# Mutating a minibinder against a bacterial MEKHLA domain-containing protein

Target, a bacterial MEKHLA domain-containing protein: MPPSAPQTTLLARIDDCYRALSGHDLYCPDAIADRYHWLHAQAPYAILAHDASADPVFFYANRCALRCFKYSEDEMLALPSRLSAAPANRAERQRLLDAVAQRGIADGYSGQRVDKQGNRFVIHDGEVWQLGFGSSAGWGQAALFWPSPRHTVVLA

Starting binder: MSFVGQLEEIEREGKEKAPKMSREEFEKEMRPKLEKLFKKYFKPKTAERLTKKLLIPMQELFD

Backbone model:
Amino acid sequence: MPPSAPQTTLLARIDDCYRALSGHDLYCPDAIADRYHWLHAQAPYAILAHDASADPVFFYANRCALRCFKYSEDEMLALPSRLSAAPANRAERQRLLDAVAQRGIADGYSGQRVDKQGNRFVIHDGEVWQLGFGSSAGWGQAALFWPSPRHTVVLA
Amino acid sequence: MSFVGQLEEIEREGKEKAPKMSREEFEKEMRPKLEKLFKKYFKPKTAERLTKKLLIPMQELFD
Repeated sequence: MPPSAPQTTLLARIDDCYRALSGHDLYCPDAIADRYHWLHAQAPYAILAHDASADPVFFYANRCALRCFKYSEDEMLALPSRLSAAPANRAERQRLLDAVAQRGIADGYSGQRVDKQGNRFVIHDGEVWQLGFGSSAGWGQAALFWPSPRHTVVLA
Repeated sequence: MSFVGQLEEIEREGKEKAPKMSREEFEKEMRPKLEKLFKKYFKPKTAERLTKKLLIPMQELFD
């Protein structure tokens, strides 16, 4: 499904934050005319974001993310982010927190996630970045990851 | 064929071939295929970055 106008606005802001911190845009083929439609509806990697509240809730997920986590859009956008993750390794968690505090972005994230059915899957080389880094008005955190081929459904 | 469709074909090939070779042989075979695909659709520096990024999840096939 195409993104709504609010979803397009949010995704453009998420992309701006990513570019500012990483030095390049979120990955999209150069020839795609409607960049945010492609990132939302067709990209083969997951894009997620949760708010900055005390118990963060997802406010954005693209189609790939919904497929990986097996939630409907309405379900995902009501989901506390803590329910989508298995307990993290303490040293890895600390490395990510330090990198994000210092640079606003971290890569090389590896960890287990939990889908709606309680099944675990592994993320390899995920990226996490702050929304509003360097501003007193931080508004959340975003992530991206490419699903493993082991867990990708192949359709003819 | 779309970028996504071509990537899915490479991933399918990887799933089929991984049981038949070592991790090192797999990377040697799959890296050029990913690189060729990404260079077709992205600028050179981005294509290089994506090639490296996609090889990591594919290594999961070797448990």

Structures and outcomes here were computed, not measured, so each change in binding reflects how a prediction rated that mutant's interface.

## 1. p.Arg49His

With p.Arg49His, the binder scored far below the starting design. Arg49, in the binder's third helix, had packed against the target's His24 and Tyr27. The mutant could not be placed on the target with confidence, so there were no new contacts to compare. Histidine is shorter and usually uncharged, and the lost reach may have mattered in this sequence. The starting design remained the current lead.

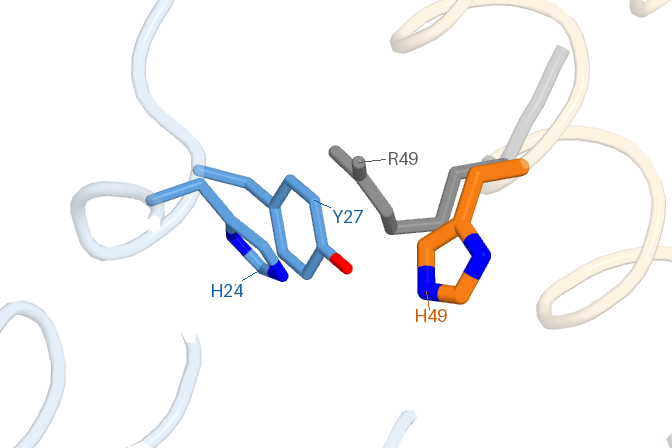
p.Arg49His overlaid on the starting pose, with the old side chain in gray, the new one in orange, and target His24 and Tyr27 in blue. In every panel, a dashed line is a polar contact in that particular model; only those that persist from model to model count as bonds in the text.

## 2. p.Val4Leu + p.Tyr41Phe + p.Glu60Asp

The combination p.Val4Leu + p.Tyr41Phe + p.Glu60Asp landed far below the current lead and was dropped. Val4 in the first helix had touched target Pro44, and Tyr41 in the second had rested on target Pro29. Glu60 in the third had hydrogen-bonded to target His124, Ser148 and His151. With three sites changed and no reliable binding mode, the blame could not be assigned.

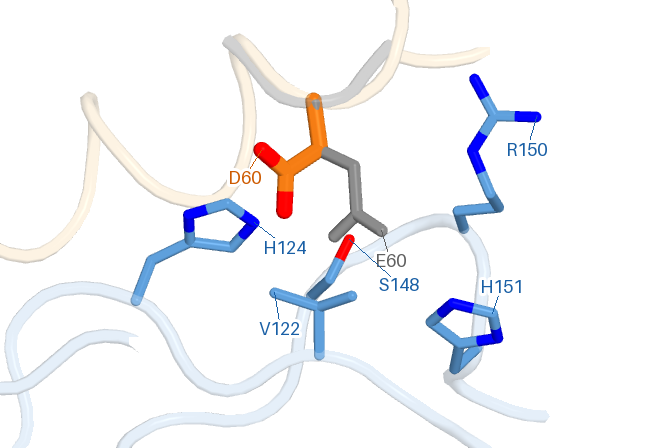
p.Glu60Asp overlaid on the starting pose, near target Val122, His124, Ser148, Arg150 and His151.

## 3. p.Leu7Tyr + p.Glu11Ile + p.Arg49His

The mutant p.Leu7Tyr + p.Glu11Ile + p.Arg49His scored above the starting design and became the current lead. In the first helix, Tyr7 kept leucine's contact with target Pro44 and also reached Trp146. Ile11 replaced a charge with a hydrophobic side chain beside target Pro149 and added a contact with Thr152. His49 gave up target His24 but hydrogen-bonded to Tyr27 while packing against it.

Elsewhere, the binder's Val4, Phe42 and Lys43 picked up target Trp38, Tyr27 and Asp30, respectively, while Glu60 and Leu61 lost some interactions. Better nonpolar coverage plausibly helped, though no single mutation could take the credit. Since p.Arg49His had fared so poorly alone, its effect apparently depended on the rest of the binder.

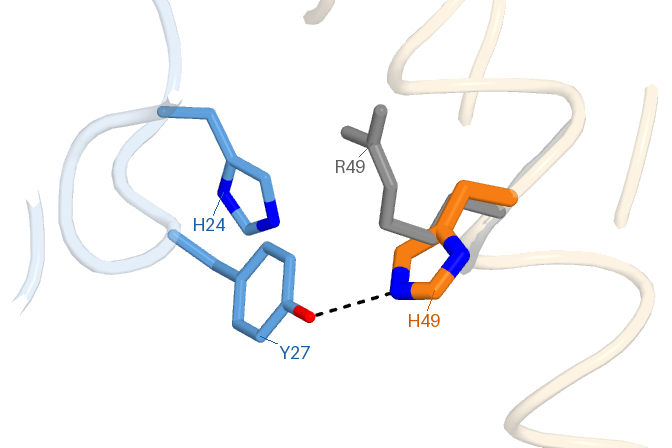
p.Arg49His beside target His24 and Tyr27.

## 4. p.Ile56Lys

Introducing p.Ile56Lys left the binder about level with the current lead. Ile56, in the third helix, had lain against target Asp125. Lysine kept that contact and added a salt bridge, while binder Glu60 stopped packing on target His124. Exposed charge pairs often gain little because both partners must shed water, which may have applied here. Ile56 stayed.

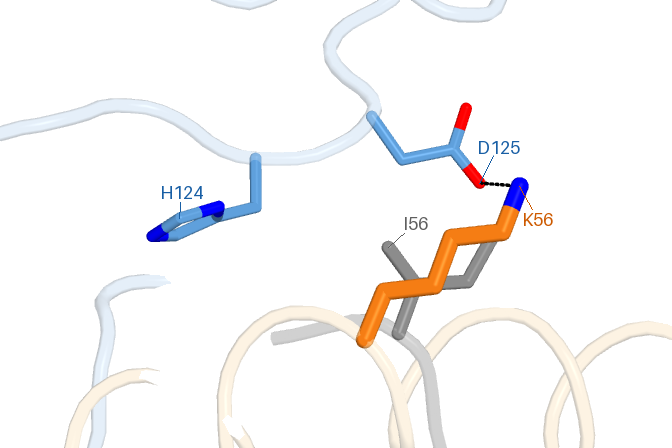
p.Ile56Lys near target His124 and Asp125.

## 5. p.Phe42His

The score fell far below the current lead with p.Phe42His. Phe42, in the loop between the binder's second and third helices, had covered target Tyr27, Cys28 and Pro29. The mutant had no dependable docked structure. Histidine keeps a flat ring but is smaller and more polar, probably a poor match for this largely nonpolar patch. Phe42 was retained.

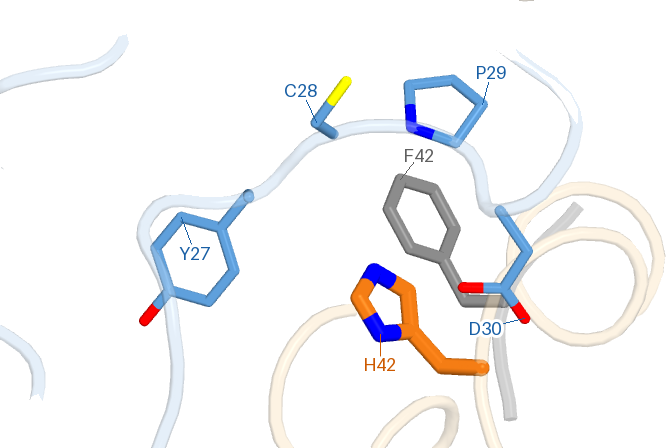
p.Phe42His superimposed on the lead's pose, with target Tyr27, Cys28, Pro29 and Asp30.

## 6. p.Ile56Met

The p.Ile56Met mutant scored far below the current lead and was discarded. Isoleucine had touched target Asp125, but with methionine the binder's placement became uncertain. The contacts did not explain this: lysine, also long and flexible, had been tolerated at the same position.

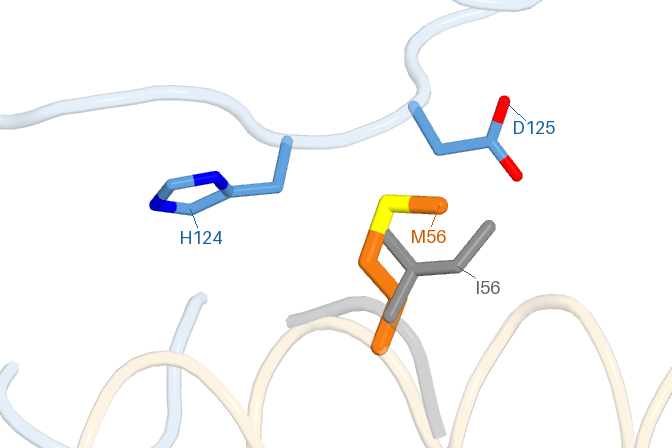
p.Ile56Met superimposed on the lead's pose, near target His124 and Asp125.

## 7. p.Phe42Val

Making p.Phe42Val put the binder far below the current lead, which again kept Phe42. No trustworthy pose emerged. Valine is hydrophobic, but probably too short to span target Tyr27, Cys28 and Pro29 as the phenyl ring had. Together with the histidine result, this suggested that the site needed both size and a nonpolar surface.

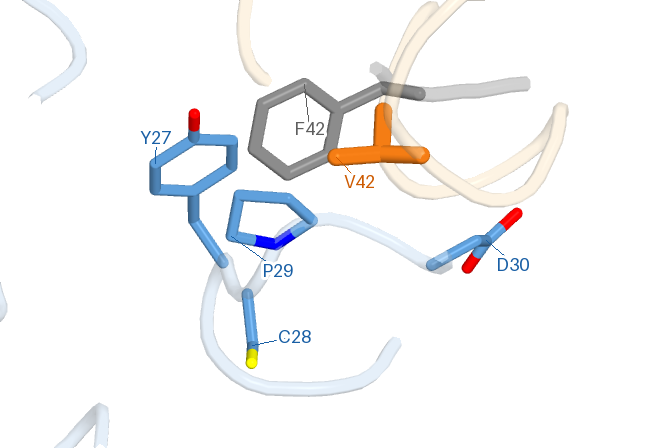
p.Phe42Val with target Tyr27, Cys28, Pro29 and Asp30.

## 8. p.Leu54Ile

The swap p.Leu54Ile came in far below the current lead and was not kept. Leu54, in the third helix, had packed against target Trp146, and the mutant yielded no convincing complex. Isoleucine has the same volume but branches closer to the backbone. That shape may have fitted the tryptophan badly or disturbed the binder's own helix packing.

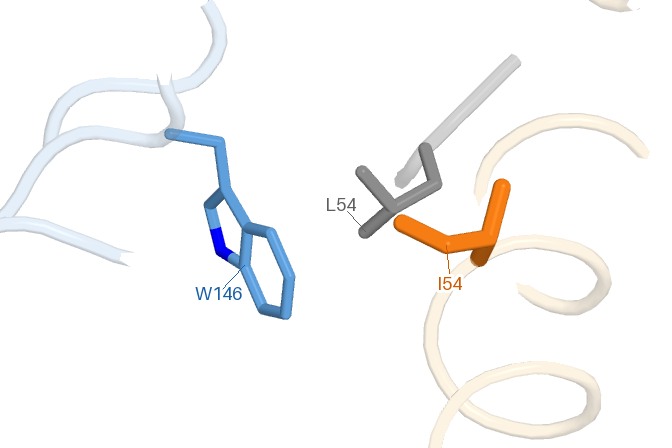
p.Leu54Ile next to target Trp146.

## 9. p.Tyr41Phe

On its own, p.Tyr41Phe scored above the current lead and was carried forward. Like tyrosine, Phe41 packed on target Pro29 and made a backbone-to-backbone hydrogen bond with Asp30, so the contacts did not account for the gain. The hydroxyl had made no hydrogen bond to the target, and removing it may have suited a nonpolar setting. This mutation had also been in mutant 2, showing that a poor combination can include a change that helps in another background.

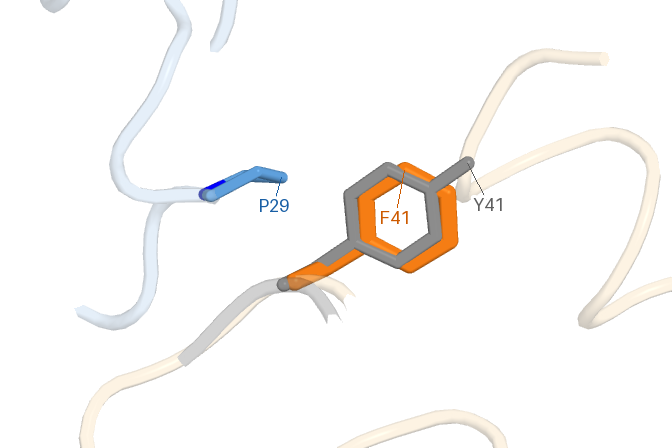
p.Tyr41Phe against target Pro29.

## 10. p.Pro57Val

With p.Pro57Val, the score rose above the current lead, and this mutant took its place. Pro57 had packed on target Ser148, whereas Val57 only grazed His124 and the stretch from Trp146 to Pro149. Meanwhile, binder Lys15 gained a hydrogen bond to the backbone of target Pro149, and binder Thr46 regained contact with Tyr27.

Proline lacks the backbone NH that a helix uses for hydrogen bonding. Replacing it may have let the third helix settle better, making the benefit indirect.

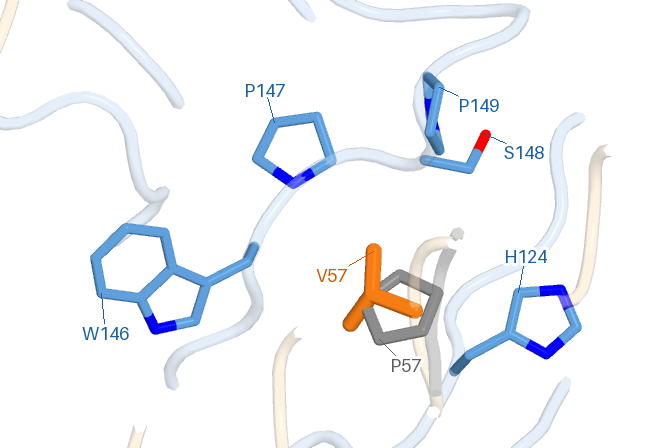
p.Pro57Val among target His124, Trp146, Pro147, Ser148 and Pro149.

## 11. p.Ser2Asp + p.Ile56Lys + p.Glu60Asp

Together, p.Ser2Asp + p.Ile56Lys + p.Glu60Asp scored about the same as the current lead and were not adopted. Position 2, near the binder's N terminus, had no stable target contact either way. Lys56 formed a salt bridge with target Asp125.

Glu60 had by now been hydrogen-bonding to target Ser148, His151 and Arg150. The shorter Asp60 kept Ser148, traded His151 for His124 and formed a salt bridge with Arg150. Binder Lys15 lost its hydrogen bond to target Pro149. The polar contacts were rearranged with no net predicted benefit.

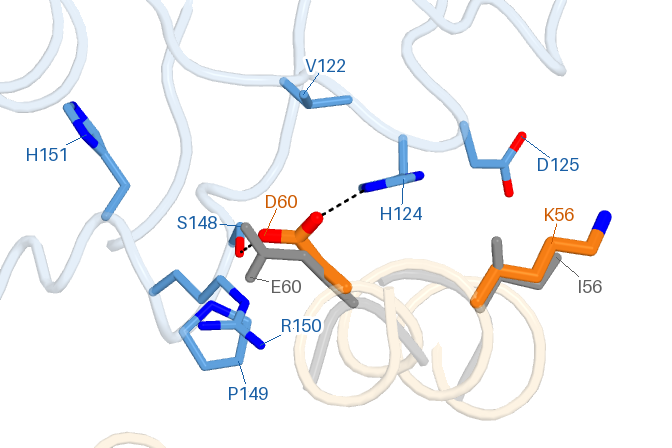
p.Glu60Asp and p.Ile56Lys with target Val122, His124, Asp125 and Ser148 through His151.

## 12. p.Thr46Met

The p.Thr46Met mutant roughly tied the current lead, so Thr46 stayed. Threonine, early in the third helix, had touched target Tyr27, and the longer methionine also reached His24. Binder Val4 gained target Pro44, but Phe3 lost Trp146 and Phe42 lost Tyr27. The added reach may have been offset by those lost aromatic contacts.

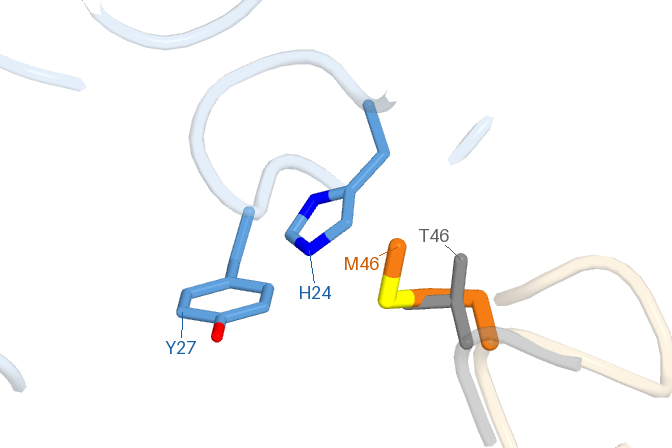
p.Thr46Met beside target His24 and Tyr27.

## 13. p.Ile56Lys

Tried alone on the updated binder, p.Ile56Lys scored neither clearly above nor below the current lead. Lysine packed against target Asp125 as isoleucine had, this time without a salt bridge. With or without that charge pair, lysine had brought no predicted advantage, and it was left out.

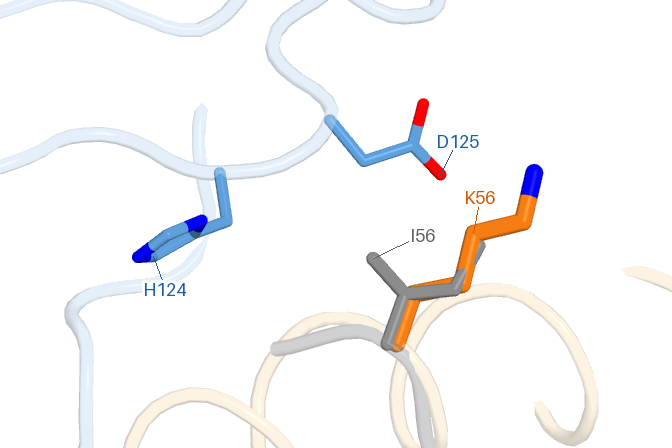
p.Ile56Lys alongside target His124 and Asp125.

## 14. p.Met58Leu

The score with p.Met58Leu was on a par with the current lead. Both side chains packed on target Pro149 from the third helix, although binder Glu60 stopped packing on target Ser148. Either medium-sized hydrophobic residue seemed able to cover the proline ring. The lead kept Met58.

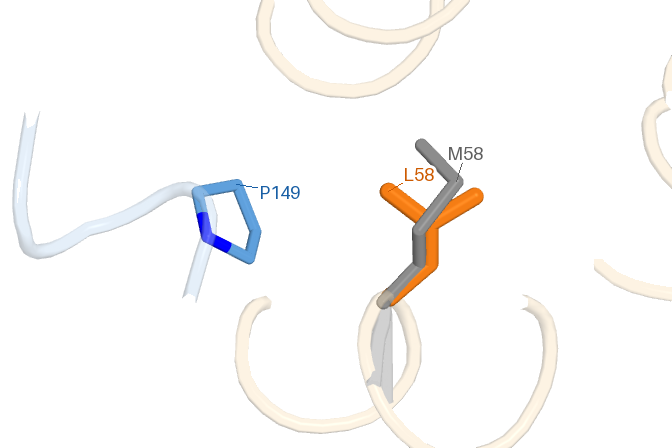
p.Met58Leu against target Pro149.

## 15. p.Tyr7Asn

The binder carrying p.Tyr7Asn scored below the current lead and was set aside. Tyr7 had packed against target Pro44 and Trp146, but asparagine hardly reached either, and binder Glu60 again lost its packing on target Ser148. A small polar amide probably left too much of those rings uncovered. This supported a role for Tyr7, without showing how much of mutant 3's gain it had supplied.

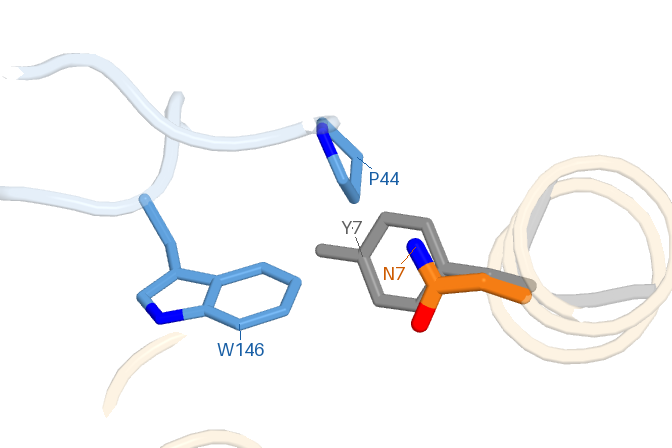
p.Tyr7Asn near target Pro44 and Trp146.

## 16. p.Phe41Lys

With p.Phe41Lys, the binder dropped far below the current lead, which stayed unchanged. Phe41 had rested on target Pro29 and bonded to Asp30 through its backbone, whereas the mutant could not be positioned reliably. Even with an aspartate nearby, a flexible, charged side chain was apparently no substitute for the ring.

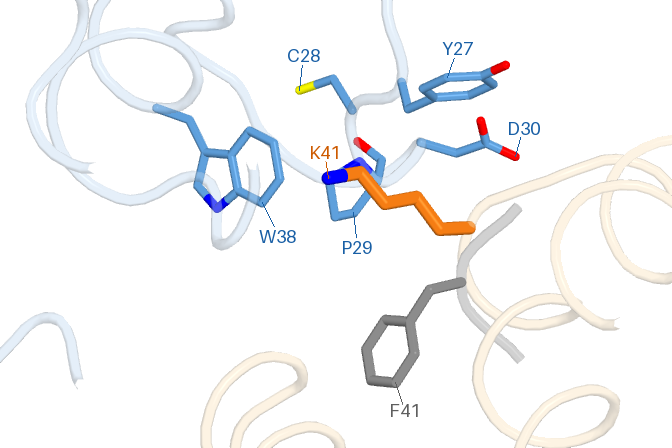
p.Phe41Lys overlaid on the lead's pose, with target Tyr27, Cys28, Pro29, Asp30 and Trp38.

## 17. p.Phe41Val

The p.Phe41Val mutant ended up far below the current lead and was rejected. Its binding mode was too uncertain to read contacts from. Both phenylalanine and tyrosine had packed on target Pro29, while neither lysine nor valine gave a credible complex. The likely requirement was an aromatic face against the proline, beyond simple hydrophobicity.

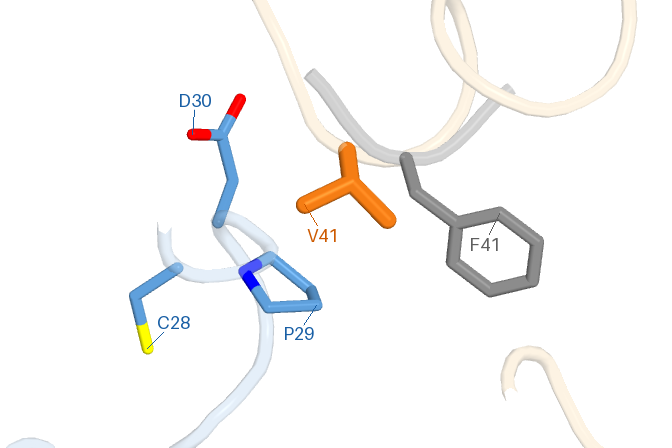
p.Phe41Val overlaid on the lead's pose, with target Cys28, Pro29 and Asp30.

## What the predictions favored

The best design was mutant 10, carrying p.Leu7Tyr + p.Glu11Ile + p.Tyr41Phe + p.Arg49His + p.Pro57Val. It scored far above the starting design, with a confidently predicted interface.

Final binder: MSFVGQYEEIIREGKEKAPKMSREEFEKEMRPKLEKLFKKFFKPKTAEHLTKKLLIVMQELFD

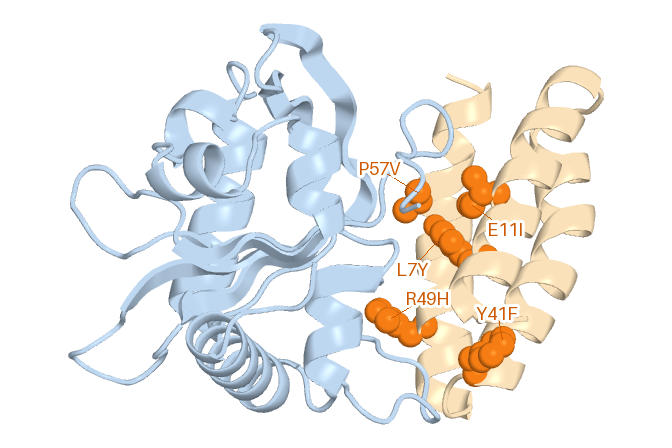
The whole final complex, with the target in pale blue, the binder in pale orange and the side chains that differ from the start as orange spheres.

The predictions favored covering the target's exposed rings with well-fitting nonpolar side chains. The target loop from Tyr27 to Pro29 was best served by phenylalanine at binder positions 41 and 42. Target Pro44 and Trp146 suited a large aromatic residue at position 7, alongside Phe3, with Leu50 and Leu54 also on the tryptophan. Target Pro149 was covered by Ile11, Leu61 and either methionine or leucine at position 58. At position 57, valine was preferred to proline despite making little contact.

Polar contacts surrounded this packing. Binder Lys53 paired with target Asp125 and Glu127, though it was never varied. Glu60 engaged target Ser148, Arg150 and His151, and aspartate was tolerated there in one combination. His49 hydrogen-bonded to target Tyr27, but was accepted only once Tyr7 and Ile11 accompanied it.

The changes to avoid, by these predictions, were lysine or valine at binder position 41, histidine or valine at 42, asparagine at 7, isoleucine at 54 and methionine at 56. Extra salt bridges from positions 56 and 60 brought no net gain, so the computed results favored preserving the nonpolar fit around target Pro29 and Trp146 over adding charge pairs.